The surface this antibody Fv covers on its target, an Asp23/Gls24 family envelope stress response protein from Micromonospora, is mostly helical, with arginines beside small nonpolar and aromatic side chains.

Target: MTGTLQRRGTSAQDRPVAPARPWTEEWLARLAADAARLTPAVSGPTAAVRVAGQAARIDLDLAVNYGTHLPTLAAAVRRRVTARIEAHTGLTVESVTVTVVDMLLPADPPTAGGDRPRGGGIPAAGG

Starting Fv: VH: QVQLVQSGAEVKKPGASVKVSCKGSGYTFKHRIIHWVRQAPGQRLEWIGEIFPALDETRYNQKFKGRVTLTVDISASTAYMELSSLRSEDTAVYYCARILFLSPNGEDIWGQGTLVTVSS VL: DVVMTQSPLSLPVTPGEPASISCRSSQSLDDIRRGSFLNWYLQKPGQSPQLLIYGVSNRYSGVPDRFSGSGSGTDFTLKISRVEAEDVGVYYCMQLSPRSSTFGQGTKVEIK

Predicted structure:
């Protein structure tokens, strides 16, 4: 003997069966890396994403400009990556682990030899 | 229930600016991207840009970059699209939308549209 | 930017018959670096666009099962297994990416 009481919603649009995912973890990693690259002073981000149920964990490796205040940068990267992944996927981001793998010096505009004085020259394009 | 409610129709002269509002309700406004799309009479839908309120970040269709500014007022749960240096070709219905992308339980919600008429 | 090209641009249909709309992108939408997906919308006369299909093939909530989407790479198709009178309007494909989004030209479906 089975009960017949159905749920009381005024709208039946609550939580349907979870559909097939339109994305892969590799695909999400590219989204996370692209989001991280939008942060000033970040170079060469790469990511790995692991999804379990509705939760994601994100590992980021990235390079930063020399002299960057790392705690501030890492917080900004975590905030941006979390917000963008959650907005696009509906997943909950449990963690974003940021690893700084390189610190980059400001690029000098190299002109081999000395065609242009340092103080008054326009940097030559590297070639 | 999730809604986007837009400001009313506008009539403008060439060279003026217009600012269309889009008020969101029924969800946490700052966590969702708002897209702007327009449709000239008899023409296709045309993506203008988007704004992510939580990050205060925008992306623009290059066709409109320099003339369009997207902003938000998070405390009022309202997005704004301002289009400057109006031309007759800017006559269109302007929509704001939350566009469903990858979220399987997400909602795709469009405002009712705002007619902007540019005429001399 | 990604250009979306629809075919046909005008599609007269007889109720009860199948219909098919094609959408082609100028770049592969399977490119994981771009994170692009494809949606299908119906805009009925005088209304805002309504989502039919998201992520190439997923029917949005409340969309009848006579609508289906398929495709990959650069070629995508919306099918209506049996057209009904209320299906008239303009159908748009839309690619979505983290950089930009674009619509096709639209396919006007009319009863004839």
């Amino acid at each position: 003997m089975t009960g017949t009481l159905q749920r009381r919603g005024t709208s039946a649009q609550d939580r349907p069966v979870a559909p097939a995912r339109p994305w892969t973890e590799e695909w999400l990693a590219r989204l996370a890396a692209d989001a991280a690259r939008l942060t000033p002073a970040v170079s060469g981000p790469t990511a790995a994403v692991r999804v379990a149920g509705q939760a994601a964990r994100i590992d980021l490796d990235l390079a930063v400009n020399y002299g960057t205040h790392l705690p501030t940068l890492a917080a900004a990267v975590r905030r941006r990556v979390t917000a963008r992944i959650e907005a696009h996927t509906g997943l909950t981001v449990e963690s974003v682990t940021v690893t700084v793998v390189d610190m980059l010096l400001p690029a000098d505009p190299p002109t081999a030899g000395g065609d242009r004085p340092r103080g008054g020259g326009i940097p030559a394009a590297g070639g | 229930q999730v809604q986007l409610v837009q400001s009313g129709a506008e009539v403008k002269k060439p060279g003026a600016s217009v600012k269309v509002s889009c008020k969101g309700s029924g969800y946490t406004f700052k966590h969702r991207i708002i897209h702007w799309v327009r449709q000239a009479p008899g023409q296709r839908l045309e993506w203008i840009g988007e704004i992510f309120p939580a990050l205060d970040e925008t992306r623009y269709n290059q066709k409109f970059k320099g003339r369009v500014t997207l902003t938000v007022d998070i405390s009022a749960s309202t997005a704004y699209m301002e289009l400057s240096s109006l031309r007759s070709e800017d006559t269109a219905v302007y929509y704001c939308a939350r566009i469903l992308f990858l979220s399987p339980n997400g909602e795709d919600i469009w405002g009712q549209g705002t007619l902007v008429t540019v005429s001399s | 930017d990604v250009v979306m090209t629809q075919s046909p641009l005008s599609l007269p249909v007889t109720p009860g018959e199948p219909a098919s709309i094609s959408c082609r992108s100028s770049q592969s939408l399977d490119d994981i670096r771009r994170g692009s997906f494809l949606n299908w919308y119906l805009q009925k006369p005088g209304q805002s666009p309504q989502l039919l299909i998201y992520g190439v093939s997923n029917r949005y909530s409340g969309v009848p099962d006579r609508f289906s989407g398929s495709g990959s790479g650069t070629d995508f198709t919306l099918k209506i297994s049996r057209v009904e009178a209320e299906d008239v309007g303009v159908y748009y494909c839309m690619q979505l990416s983290p950089r930009s989004s674009t619509f096709g030209q639209g396919t006007k479906v009319e009863i004839k």

Numbering is sequential along each chain. Binder residues are marked VH or VL, and unmarked residues belong to the target. At the start, CDR-H2 lies along the helix from R80 to A87, CDR-H3 meets P22, W27, H88 and T89, and CDR-L1 sits by W27 and R30. Nothing here is assayed: all structures and effects on binding are a model's predictions.

VH L55, in CDR-H2, rests against R80, A83 and R84. How does a candidate with VH L55Y compare with this starting parent sequence?

Prediction: It ranks worse, and leucine stays. No reliable pose emerges, but a rigid phenol ring may fit between the arginines less easily than a compact aliphatic group.

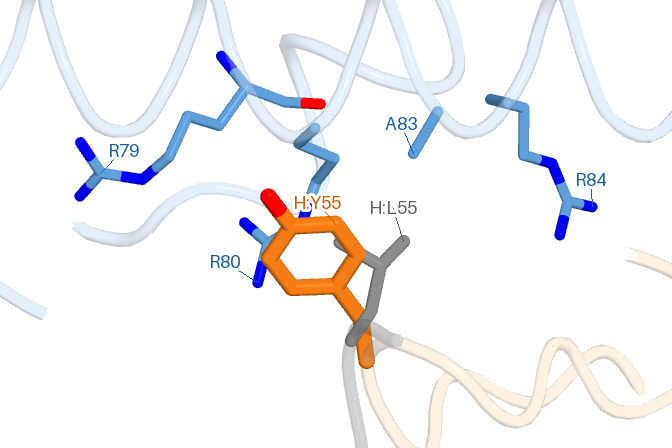
VH L55Y beside R79, R80, A83 and R84, with the old side chain gray, the new one orange and target residues blue. Here and below, any dashes link polar atoms that lie close in one sampled model; only those that persist from model to model count as bonds in the text.

In CDR-H1, VH R32 only grazes E86 and A87. What does VH R32W do?

Prediction: Predicted affinity is lower, so the parent sequence stands. The candidate's placement is uncertain. Indole may be too bulky here, or a positive charge near E86 may be useful.

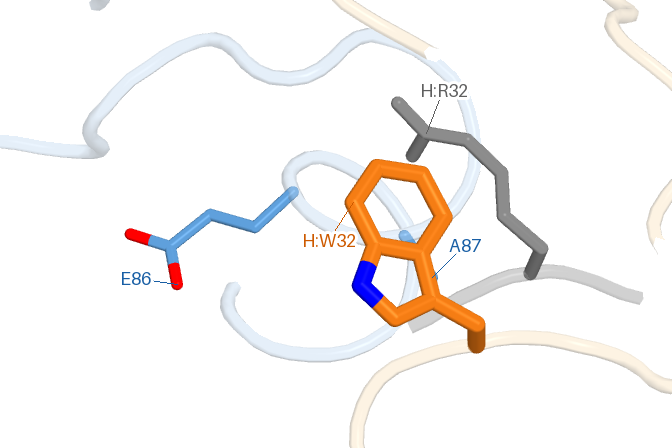
VH R32W with target E86 and A87.

VH L102, in CDR-H3, contacts P22, W27 and T89, and its backbone hydrogen-bonds to that of H88. How does VH L102E fare?

Prediction: The candidate ranks far worse and is dropped. Its contacts cannot be assigned with confidence, though burying a carboxylate against proline and tryptophan would probably cost hydration with little in return.

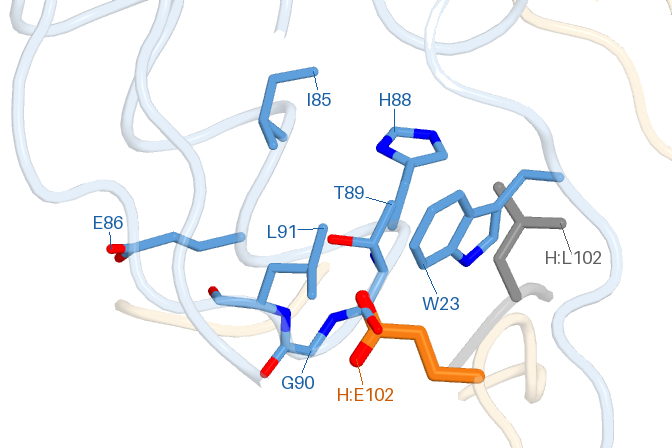
VH L102E laid onto the parent's pose, near W23, H88, T89 and G90.

VH E57 of CDR-H2 forms salt bridges with R80 and R84. What follows from VH E57W?

Prediction: Predicted affinity is far lower, and glutamate remains. There is no dependable pose to inspect, but neutral tryptophan cannot pair with the arginines' charge, which is the likely cost.

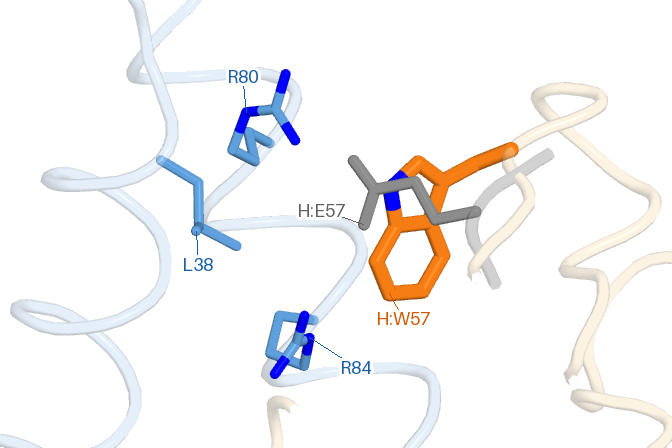
VH E57W with target L38, R80 and R84.

VH S103, in CDR-H3, lies against T89. Where does VH S103Y rank?

Prediction: It ranks worse than the parent sequence, which is retained. The model cannot place it firmly. Perhaps this part of the loop runs too close to the target to admit a ring.

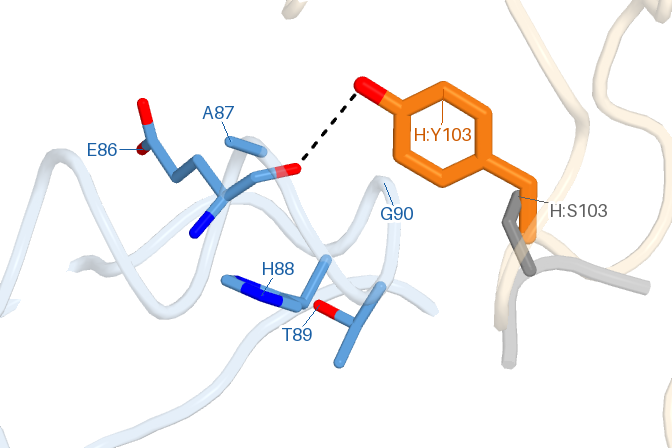
VH S103Y beside the target stretch from E86 to G90.

VH E107, also in CDR-H3, has no lasting contact with the target. What is the effect of VH E107F?

Prediction: The replacement lowers predicted affinity and is left behind. With the pose unresolved, contacts offer no explanation, although an effect on loop shape is possible.

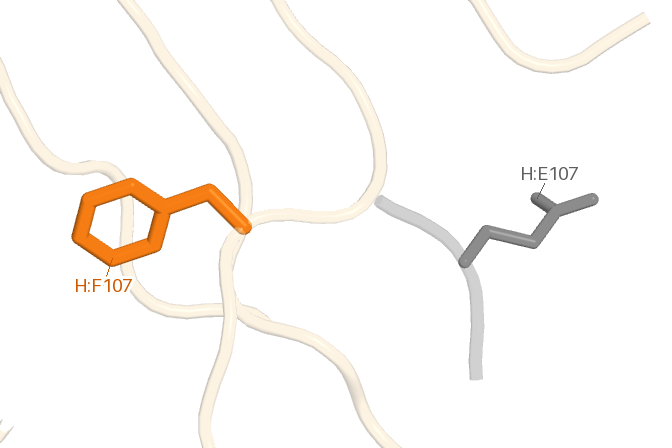
VH E107F laid onto the parent's pose, with no target residue near enough to draw.

VL P98, in CDR-L3, likewise makes no consistent target contact. What happens with VL P98L?

Prediction: This candidate ranks far better and becomes the parent sequence. Leucine settles against L31, D34, A35 and H88, and the pose shifts. VL R99 gains a salt bridge to D34 while approaching the like charge of R37, and VL R33 is no longer close to R30. Covering a largely nonpolar patch probably helps, and removing proline may also free the loop's backbone.

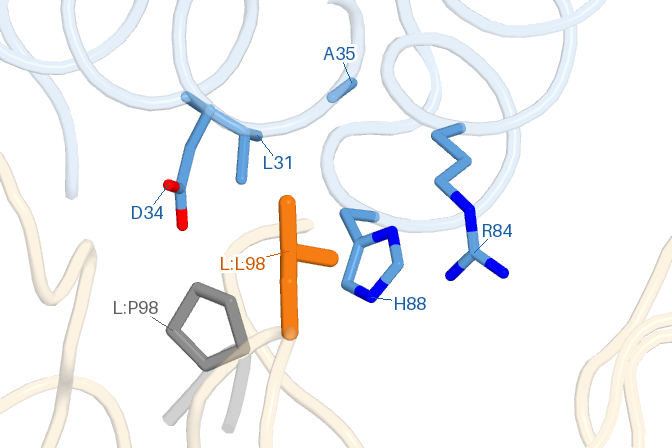
VL P98L among L31, D34, A35, R84 and H88.

VH F101, in CDR-H3, now touches L31 and H88. How does VH F101Y, which adds a hydroxyl, compare?

Prediction: Predicted affinity is higher, and the replacement is carried forward. Tyrosine keeps H88 but leaves L31, while VL F37 reaches H88 and VL L98 reaches L38. VH L102 loses T89, and VL R99 moves clear of R37. The hydroxyl shows no hydrogen bond to the target, so the benefit may come from these neighbouring adjustments.

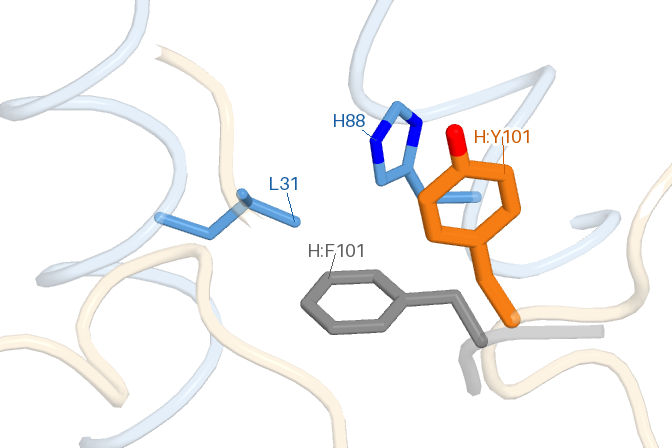
VH F101Y with target L31 and H88.

With its ring against H88, how does VH Y101 compare with the replacement VH Y101R?

Prediction: Arginine ranks far worse, so tyrosine stays. The new side chain still touches H88 and even hydrogen-bonds to it, and VL R34 gains W27. However, VH P104 loses P22, VL F37 loses H88 and VL L98 loses A35. The hydrogen bond apparently cannot make up for the packing that a ring supports.

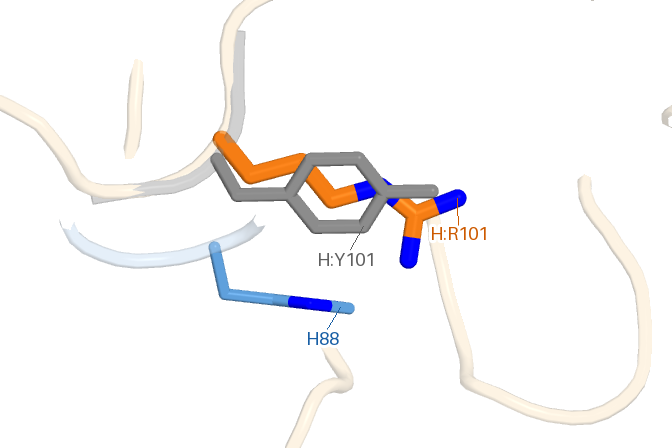
VH Y101R next to target H88.

Back in CDR-H2, VH L55 now lies across R79, R80, A83 and R84. What does VH L55E do among these arginines?

Prediction: Predicted affinity is much lower, and the parent sequence is unchanged. Glutamate forms a salt bridge with R79 and retains A83, but the pose moves. VH I33 picks up A87 and H88, while VH L102 loses P22 and both VH L102 and VH S103 lose their backbone hydrogen bonds to H88. Leucine probably suits the hydrocarbon stems of the arginines, a role that a charged group fills poorly.

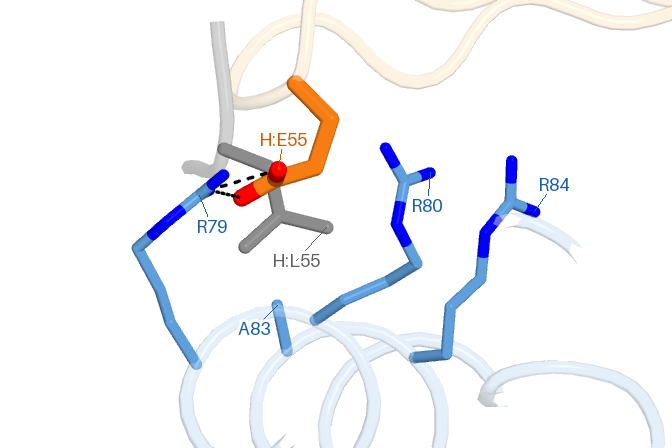
VH L55E with target R79, R80, A83 and R84.

VH Y101 leans on H88 in the parent sequence. How does VH Y101K rank?

Prediction: It ranks far worse and is set aside. Lysine keeps the H88 contact in a shifted pose, where VH R32 hydrogen-bonds to the backbone of A87 and VH L102 gains packing against H88 and T89. VL F37 parts from H88, and VL L98 from L38. As with arginine, a flexible cation seems a poor substitute for a neutral ring.

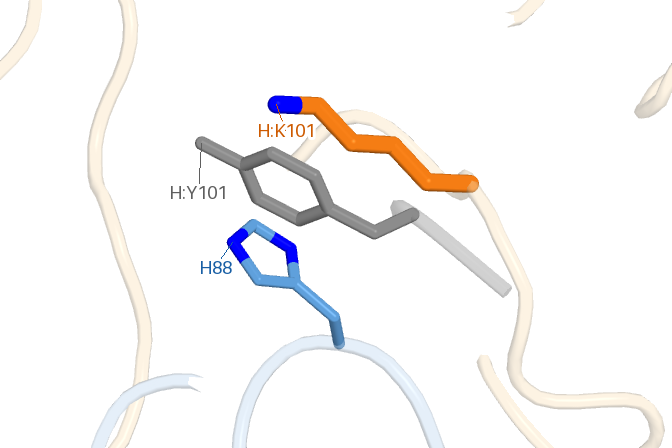
VH Y101K next to target H88.

VL G35, in CDR-L1, just brushes W27, L31 and D34. What comes of VL G35L?

Prediction: The candidate ranks better and takes over as the parent sequence. Leucine nestles against W27, R30 and L31, and its backbone hydrogen-bonds to D34. The backbone of VL D30 gains a hydrogen bond to R30, and VL R33 meets R37, although VL R99 again nears that positive charge. The likely benefit is nonpolar bulk in space that glycine leaves empty.

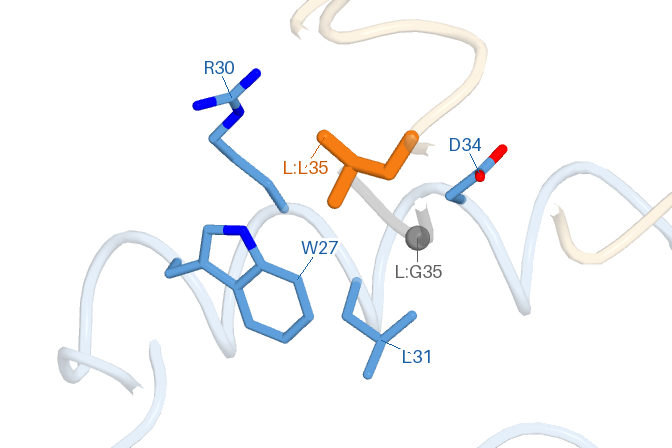
VL G35L among W27, R30, L31 and D34.

VH F52, in CDR-H2, covers A83, R84 and A87. What is the result of VH F52W?

Prediction: Predicted affinity is far lower, so phenylalanine is kept. Tryptophan touches the same residues, and the contacts therefore do not explain the drop. Its larger ring may sit less comfortably against the helix.

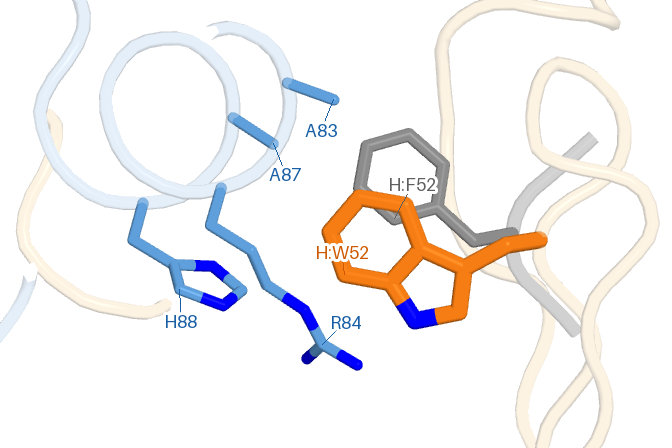
VH F52W with target A83, R84, A87 and H88.

VH L55 still spans R79, R80, A83 and R84. How does a candidate with VH L55D fare?

Prediction: It ranks far worse, leaving the parent sequence in place. Aspartate lies against R80 and forms salt bridges with R80 and R84, but the pose shifts, and VH E50 and VH E57 lose their own bridges to R84. VH S103 loses its hydrogen bond to the G90 backbone, while VL I32 gains E26 and W27 and VL R33 gains R30. The new acid seems to compete for an arginine that already has partners. Taken with tyrosine and glutamate, this suggests a preference for a medium-sized nonpolar side chain.

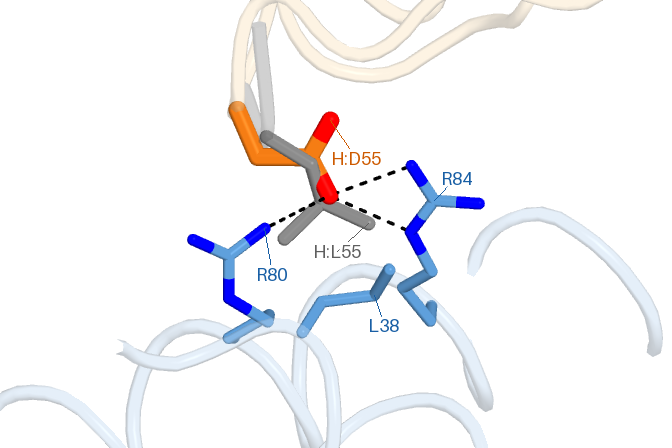
VH L55D near L38, R80 and R84, with the parent binder laid onto the new pose.

The best candidate overall carries VL P98L, VH F101Y and VL G35L. It ranks far better than the start, and its interface is predicted with confidence.

Final Fv: VH: QVQLVQSGAEVKKPGASVKVSCKGSGYTFKHRIIHWVRQAPGQRLEWIGEIFPALDETRYNQKFKGRVTLTVDISASTAYMELSSLRSEDTAVYYCARILYLSPNGEDIWGQGTLVTVSS VL: DVVMTQSPLSLPVTPGEPASISCRSSQSLDDIRRLSFLNWYLQKPGQSPQLLIYGVSNRYSGVPDRFSGSGSGTDFTLKISRVEAEDVGVYYCMQLSLRSSTFGQGTKVEIK

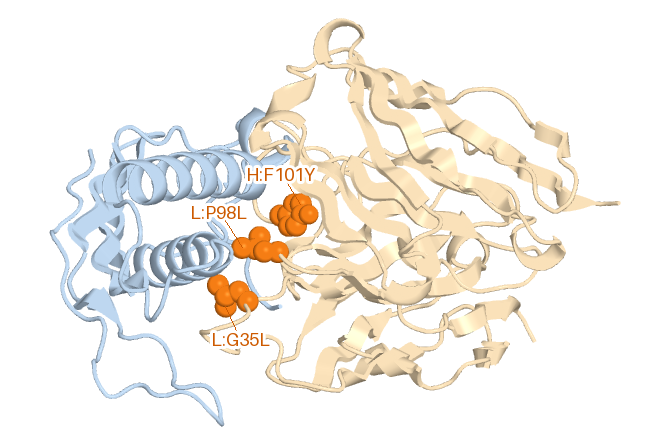
The whole final complex, with the target pale blue, the binder pale orange and side chains that differ from the start as orange spheres.

Against this target, the predictions favor leucines at VL 35 and VL 98 to cover the helical face from W27 to L38. Beside H88 they favor a neutral aromatic ring at VH 101, with tyrosine ahead of phenylalanine. Nonpolar VH L102 and small VH S103 follow it, their backbones hydrogen-bonded to that of H88. Along the helix from R79 to A87, the preferred arrangement is phenylalanine at VH 52 and leucine at VH 55 for packing, with VH E57 pairing with R80 and R84, and VH E50 with R84.

The predictions disfavor acids at VH 55 and VH 102, cations at VH 101, and the large rings tried at VH 32, 52, 55, 57, 103 and 107. A new salt bridge or hydrogen bond does not by itself raise predicted affinity. The favored designs add nonpolar contact where the light chain leaves the target uncovered, while preserving the heavy chain's charge pairs and backbone hydrogen bonds.